The target was a blue (type 1) copper domain protein from Halomicrobium: MLGTGVLGGCLSDSRDRTIAVGPGHRTVFEPEAVTVPSGATITWVLKSDNHNVVPATVPAGSDWEGTPGRPSITYGSGYSYETTFTISGTYDYFCQPHVDAGMTGSVVVE

The starting binder was a nanobody of 114 residues: QVQLVESGGGLVQAEGSLRLSCLVSGDVSGIEYLGWYRQAPGKQREFVARIFSFGMKAYADSVRGRFTISKDNSKKTLYLQMGSLQPEDTAVYYCRLKGEDDYWGQGTQVTVSS

Structure prediction before any mutation:
Amino acid sequence: MLGTGVLGGCLSDSRDRTIAVGPGHRTVFEPEAVTVPSGATITWVLKSDNHNVVPATVPAGSDWEGTPGRPSITYGSGYSYETTFTISGTYDYFCQPHVDAGMTGSVVVE
Amino acid sequence: QVQLVESGGGLVQAEGSLRLSCLVSGDVSGIEYLGWYRQAPGKQREFVARIFSFGMKAYADSVRGRFTISKDNSKKTLYLQMGSLQPEDTAVYYCRLKGEDDYWGQGTQVTVSS
């Protein structure tokens, strides 16, 4: 298994997704919405300063709290946050400093 | 020290309505959001609704359109107006205050008979 991925293929799980946070200093999550199967890992990578991932709604049974700390704690460019979603449903979230600018996102877990 | 006291629970028939209250006492600074959670027997506690300090409200899909969260700052009270109640809404309902610290109330029982 190790080493076969370097022979011209990507070994990343096609179910896993990376979301850019604030790319080009725009107040967006890119992509804004993703749909993944249960067990997928989502990685948020900050591309600019003063962002976080704060859950607005979560499915029954989820204890997802988003980026570490209180919803007022923010992170800077280069910070990476990931979580694995197992409970099916829709997870709506936002960036608290930029929620008035419409900086929101959604993960649908099937 | 912040304390949360829920009230307004009880027995209600299906399709009925109930209003829960959560009185917030103590020195409350740094509030990020207030919310309602519930736990049915044998299930994990689940998110129901929250209201952020900046005014945004969010609801679990299972209650959207039926429940309304609100607050009255002059009375230091958080409300949950529950309508179109169904037996699956039966649970202990907890008030939560999230800020610098995390506070929970003792819970109030809501029982919806079919």

The site combined a strand surface around target Val54, Ala56, Thr57 and Phe94 with helical Val99 and loop residues including Arg70, Pro71 and Gln96. The binder's CDR1 loop lay against target Arg70, Pro71 and Ser72, while CDR2 covered the largely hydrophobic patch around Phe94. Binder framework residues Glu46 and Phe47 also touched the target, and Arg96 in CDR3 formed a salt bridge with target Glu65.

Numbering is sequential along each chain and follows no antibody scheme. All structures and binding effects here were computed, not measured. Each design was made from the incumbent, the best binder so far, and compared with it.

Changing binder tyrosine 33 to serine and glycine 99 to proline was expected to weaken binding. Tyr33 had rested on target Pro71, and Gly99 had grazed target Arg70. The variant could not be placed reliably on the target. Either losing the ring or stiffening CDR3 could have been responsible, and the starting design remained the incumbent.

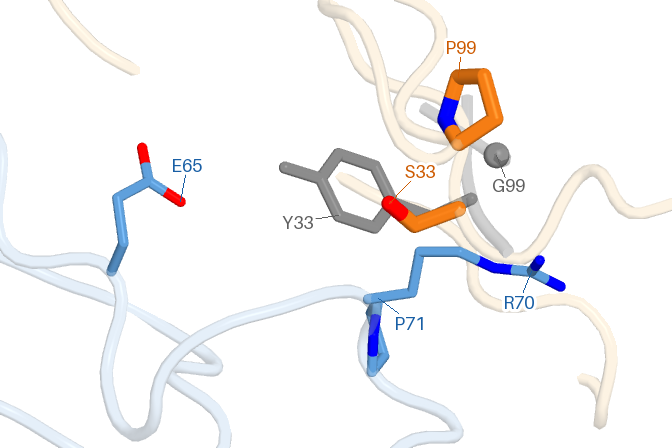
Tyrosine 33 to serine and glycine 99 to proline near target Glu65, Arg70 and Pro71, with old side chains gray, new ones orange and target residues blue. Only one of the repeated predictions is pictured each time, with dashes for its possible hydrogen bonds; the text follows the consensus of the predictions, so the two can differ.

The binder was next modified through glutamate 32 to aspartate, and its predicted affinity rose sharply. Glu32, in CDR1, had touched target Arg70, Pro71 and Ser72, hydrogen bonding to the last. Asp32 gave up Ser72 but formed a salt bridge with Arg70, which also gained a hydrogen bond to the backbone of binder Gly30. Being one methylene shorter probably placed the carboxylate better against the arginine. This design became the incumbent.

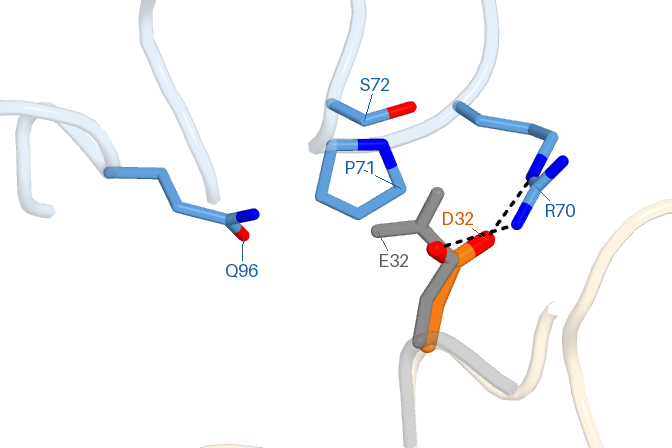
Glutamate 32 to aspartate, with target Arg70, Pro71, Ser72 and Gln96.

In the aspartate 32 to asparagine mutant, modelled binding was greatly diminished, and no dependable pose emerged. Asparagine has nearly the shape of aspartate but no charge, which suggested that the salt bridge to target Arg70 mattered more than size alone.

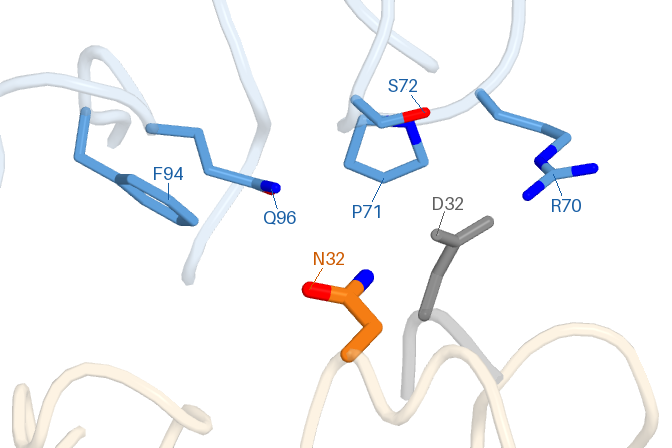
Aspartate 32 to asparagine, with target Arg70, Pro71 and Ser72.

Predicted binding with phenylalanine 52 to leucine worsened markedly. The CDR2 ring had lain against target Val54 and Phe94, and without it the binder's position was uncertain. Leucine is also hydrophobic, so this patch seemed to need a broad aromatic face.

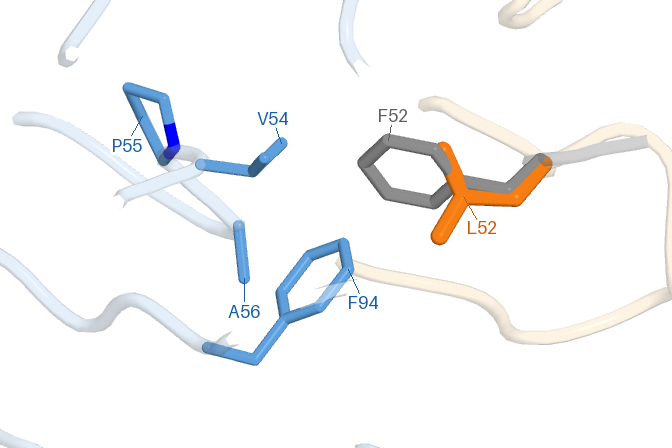
Phenylalanine 52 to leucine, laid onto the earlier pose, with target Val54, Ala56 and Phe94.

Versus the incumbent, the aspartate 32 to lysine variant was predicted to be much the weaker binder. No convincing complex was found. A positive side chain had replaced the partner of target Arg70, presumably turning attraction into repulsion.

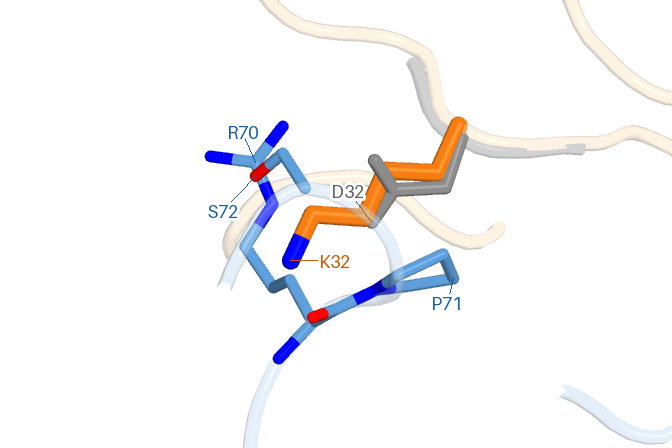
Aspartate 32 to lysine, laid onto the earlier pose, with target Arg70, Pro71 and Ser72.

For aspartate 32 to glutamine with phenylalanine 54 to lysine, the computed change in binding was a large decrease. The pair removed the charge facing target Arg70 and a CDR2 ring that had touched target Phe94, Gln96 and Val99. The pose was unresolved, and the two effects could not be separated.

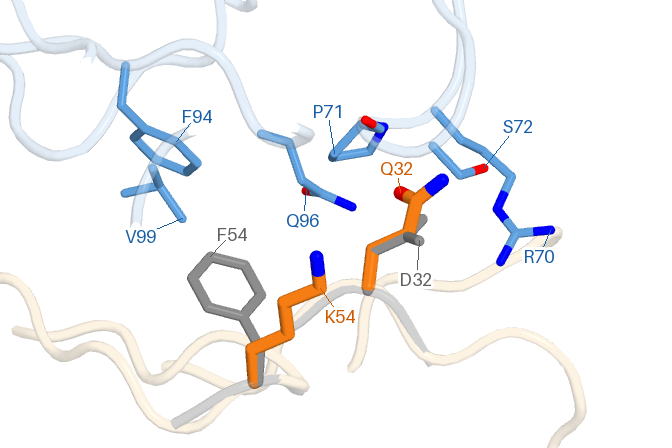
Aspartate 32 to glutamine and phenylalanine 54 to lysine, laid onto the earlier pose, with target Arg70, Phe94, Gln96 and Val99.

Changing phenylalanine 52 to glutamine and phenylalanine 54 to tyrosine was expected to weaken binding severely. Both rings had contacted target Phe94, and the variant had no trustworthy placement. Added polarity may have suited that hydrophobic patch poorly, although losing the ring at 52 had already proved costly by itself.

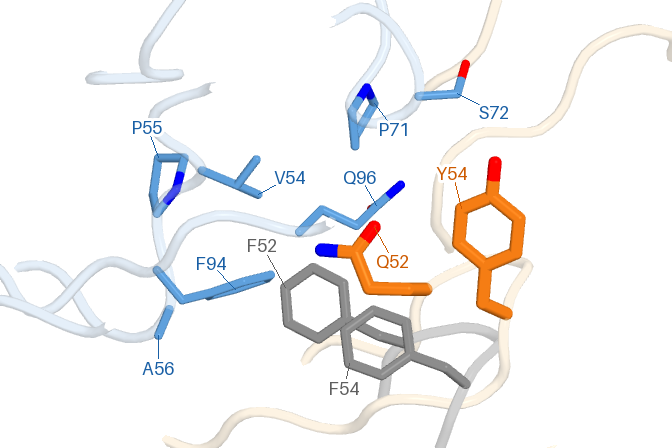
Phenylalanine 52 to glutamine and phenylalanine 54 to tyrosine, with target Val54, Phe94 and Gln96.

The binder was then altered through tyrosine 33 to lysine and glutamate 100 to tyrosine, and its predicted affinity fell steeply. In the incumbent, Tyr33 only brushed target Glu65, and Glu100 only brushed target Arg70. Such light contacts did not explain the loss, and the new pose was uncertain. A more positive binder surface near Arg70 was one possible cause.

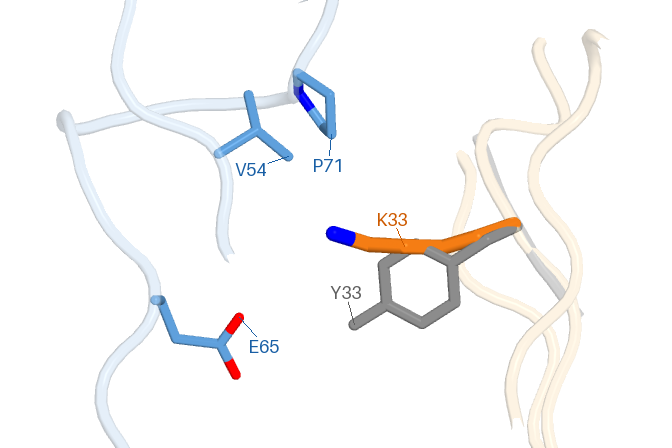
Tyrosine 33 to lysine, laid onto the earlier pose, with target Val54, Glu65 and Pro71.

In the mutant combining aspartate 32 to asparagine with phenylalanine 54 to serine, computed binding was much diminished. It lacked both the charge that paired with target Arg70 and a ring beside target Phe94, and gave no reliable complex. Asn32 alone had been very damaging, so little could be concluded about Ser54.

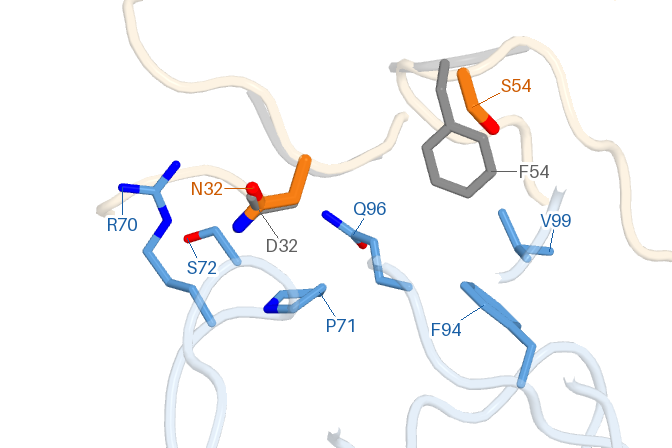
Aspartate 32 to asparagine and phenylalanine 54 to serine, laid onto the earlier pose, with target Arg70, Phe94, Gln96 and Val99.

Predicted binding with leucine 34 to valine and phenylalanine 54 to alanine improved. Neither residue at CDR1 position 34 made lasting target contact, and Ala54 kept only target Gln96. However, binder Phe52 now reached target Ala56, and binder Met56 reached target Val99. Binder Glu46, Phe47 and Arg96 lost their contacts with target Ala60, Thr57 and Glu65, respectively. Less bulk may have let CDR2 settle differently, but neither substitution could be credited alone. Both were carried forward.

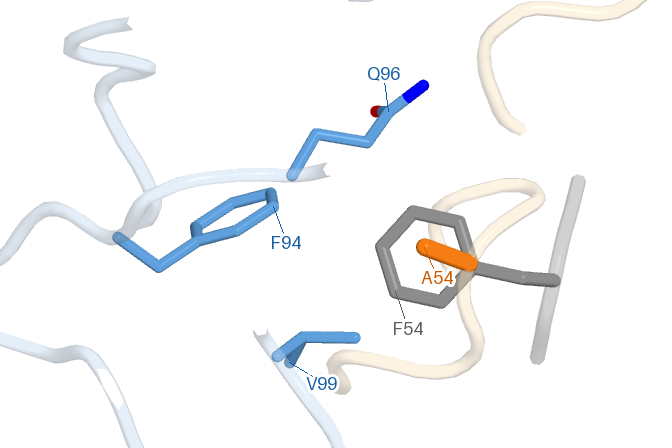
Phenylalanine 54 to alanine, with target Phe94, Gln96 and Val99.

Against this new incumbent, the lysine 98 to leucine variant was modelled as a far weaker binder. Lys98, in CDR3, had made no persistent contact with the target, and the variant had no clear pose, so the contacts left this result unexplained.

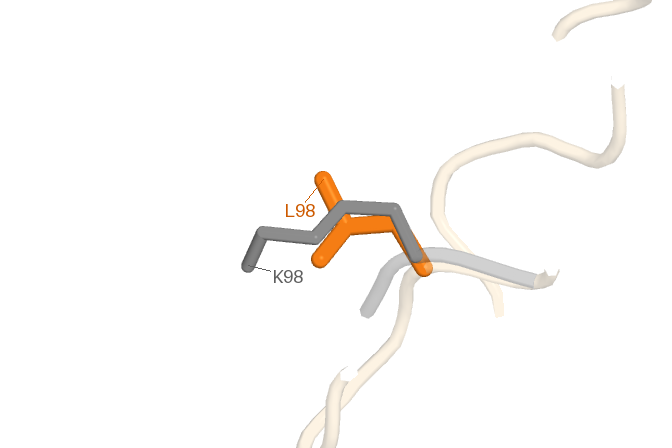
Lysine 98 to leucine, laid onto the earlier pose, with no target residue near enough to draw.

For alanine 58 to asparagine, the predicted change in binding was a large decrease. This CDR2 alanine had sat against target Ala56. The variant could not be positioned with confidence, perhaps because a larger, polar amide did not fit there.

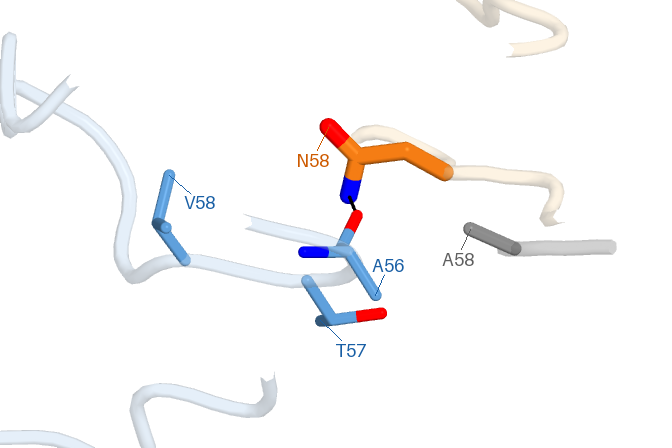
Alanine 58 to asparagine, with target Ala56, Thr57 and Val58.

Changing alanine 54 to valine was expected to improve binding. Binder Val54 kept the contact with target Gln96 and added target Val99, while binder Arg50 gained hydrogen bonds to the backbone of target Pro55 and Ala56. Two extra methyl groups apparently filled space without crowding the neighbouring residues. This design became the incumbent.

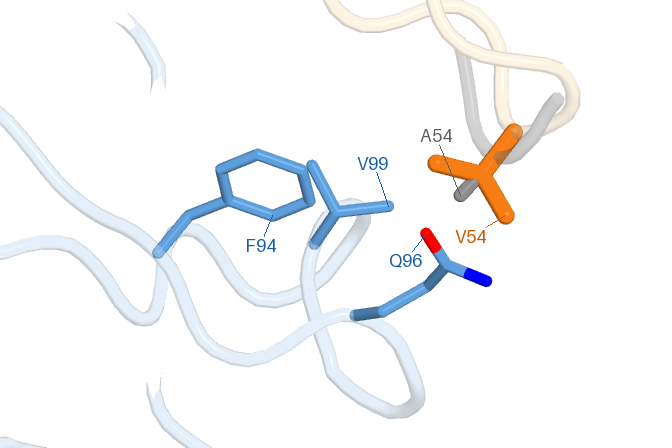
Alanine 54 to valine, with target Phe94, Gln96 and Val99.

The binder was modified through tyrosine 59 to phenylalanine, and its computed affinity held about steady. Both residues hydrogen bonded to target Thr57 through their backbone, which probably made the hydroxyl dispensable. The incumbent kept Tyr59.

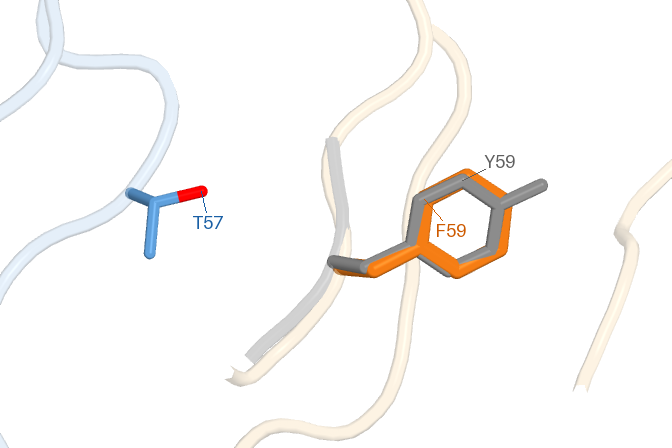
Tyrosine 59 to phenylalanine, with target Thr57.

In the mutant taking binder valine 54 to leucine, predicted binding was strongly diminished. Leu54 still touched target Gln96 but lost target Val99, and binder Arg50 lost its hydrogen bonds to the target backbone. The longer side chain may have held CDR2 away from the strand, as the original phenylalanine perhaps had. Valine was retained.

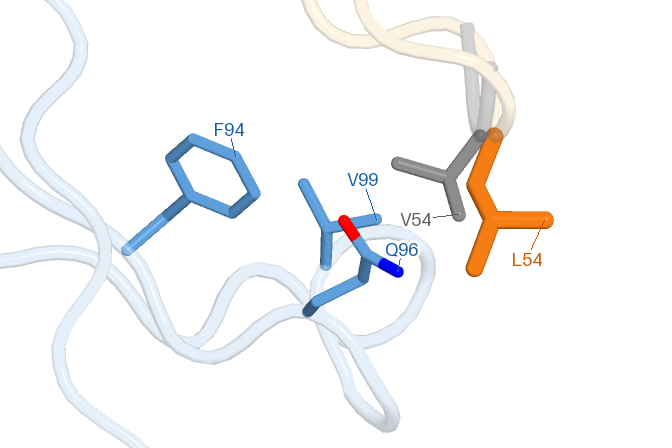
Valine 54 to leucine, with target Phe94, Gln96 and Val99.

Modelled binding with glycine 30 to serine held roughly level. Gly30 had hydrogen bonded to target Arg70 through its backbone, and Ser30 also bonded to that arginine, apparently an even exchange. The incumbent stayed.

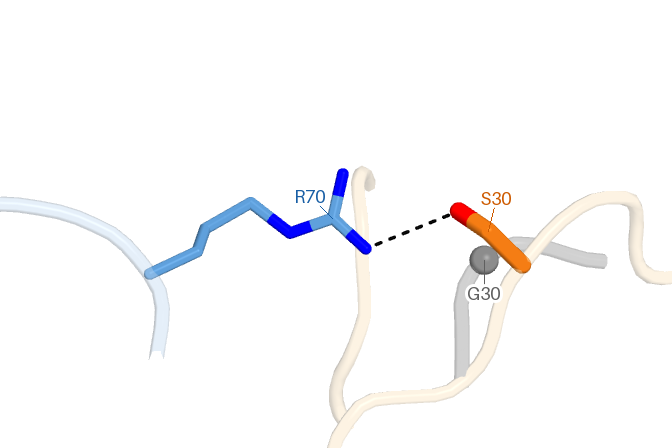
Glycine 30 to serine, with target Arg70.

The best design overall carried Asp32, Val34 and Val54: QVQLVESGGGLVQAEGSLRLSCLVSGDVSGIDYVGWYRQAPGKQREFVARIFSVGMKAYADSVRGRFTISKDNSKKTLYLQMGSLQPEDTAVYYCRLKGEDDYWGQGTQVTVSS

It was predicted to bind far better than the starting nanobody, although confidence in its modelled interface was only moderate.

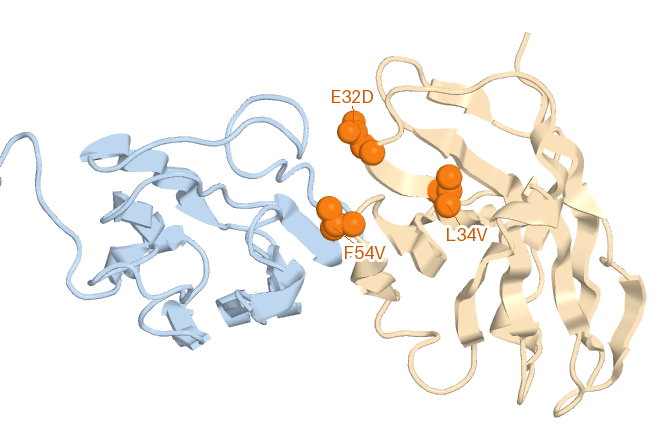
The whole final complex, with the target pale blue, the binder pale orange and side chains that differ from the start as orange spheres.

The predictions favored a binder with two anchors. The first was negative charge at target Arg70, which in the final model formed salt bridges with binder Asp32 and Glu100 and a hydrogen bond with the Gly30 backbone. Position 32 needed a short acid, since glutamate, asparagine and lysine all fared far worse.

The second was a closely fitted CDR2. Here the predictions favored aromatic Phe52 against target Val54, Ala56 and Phe94, a compact valine at binder position 54 against target Gln96 and Val99, and a small Ala58 against target Ala56. Binder Met56 added hydrophobic contact, and Arg50 and the Tyr59 backbone supplied hydrogen bonds. Serine at 30 and phenylalanine at 59 were tolerated. The changes to avoid were losing the charge at 32, losing the ring at 52, and placing leucine at 54, asparagine at 58 or, for reasons the contacts did not reveal, leucine at 98.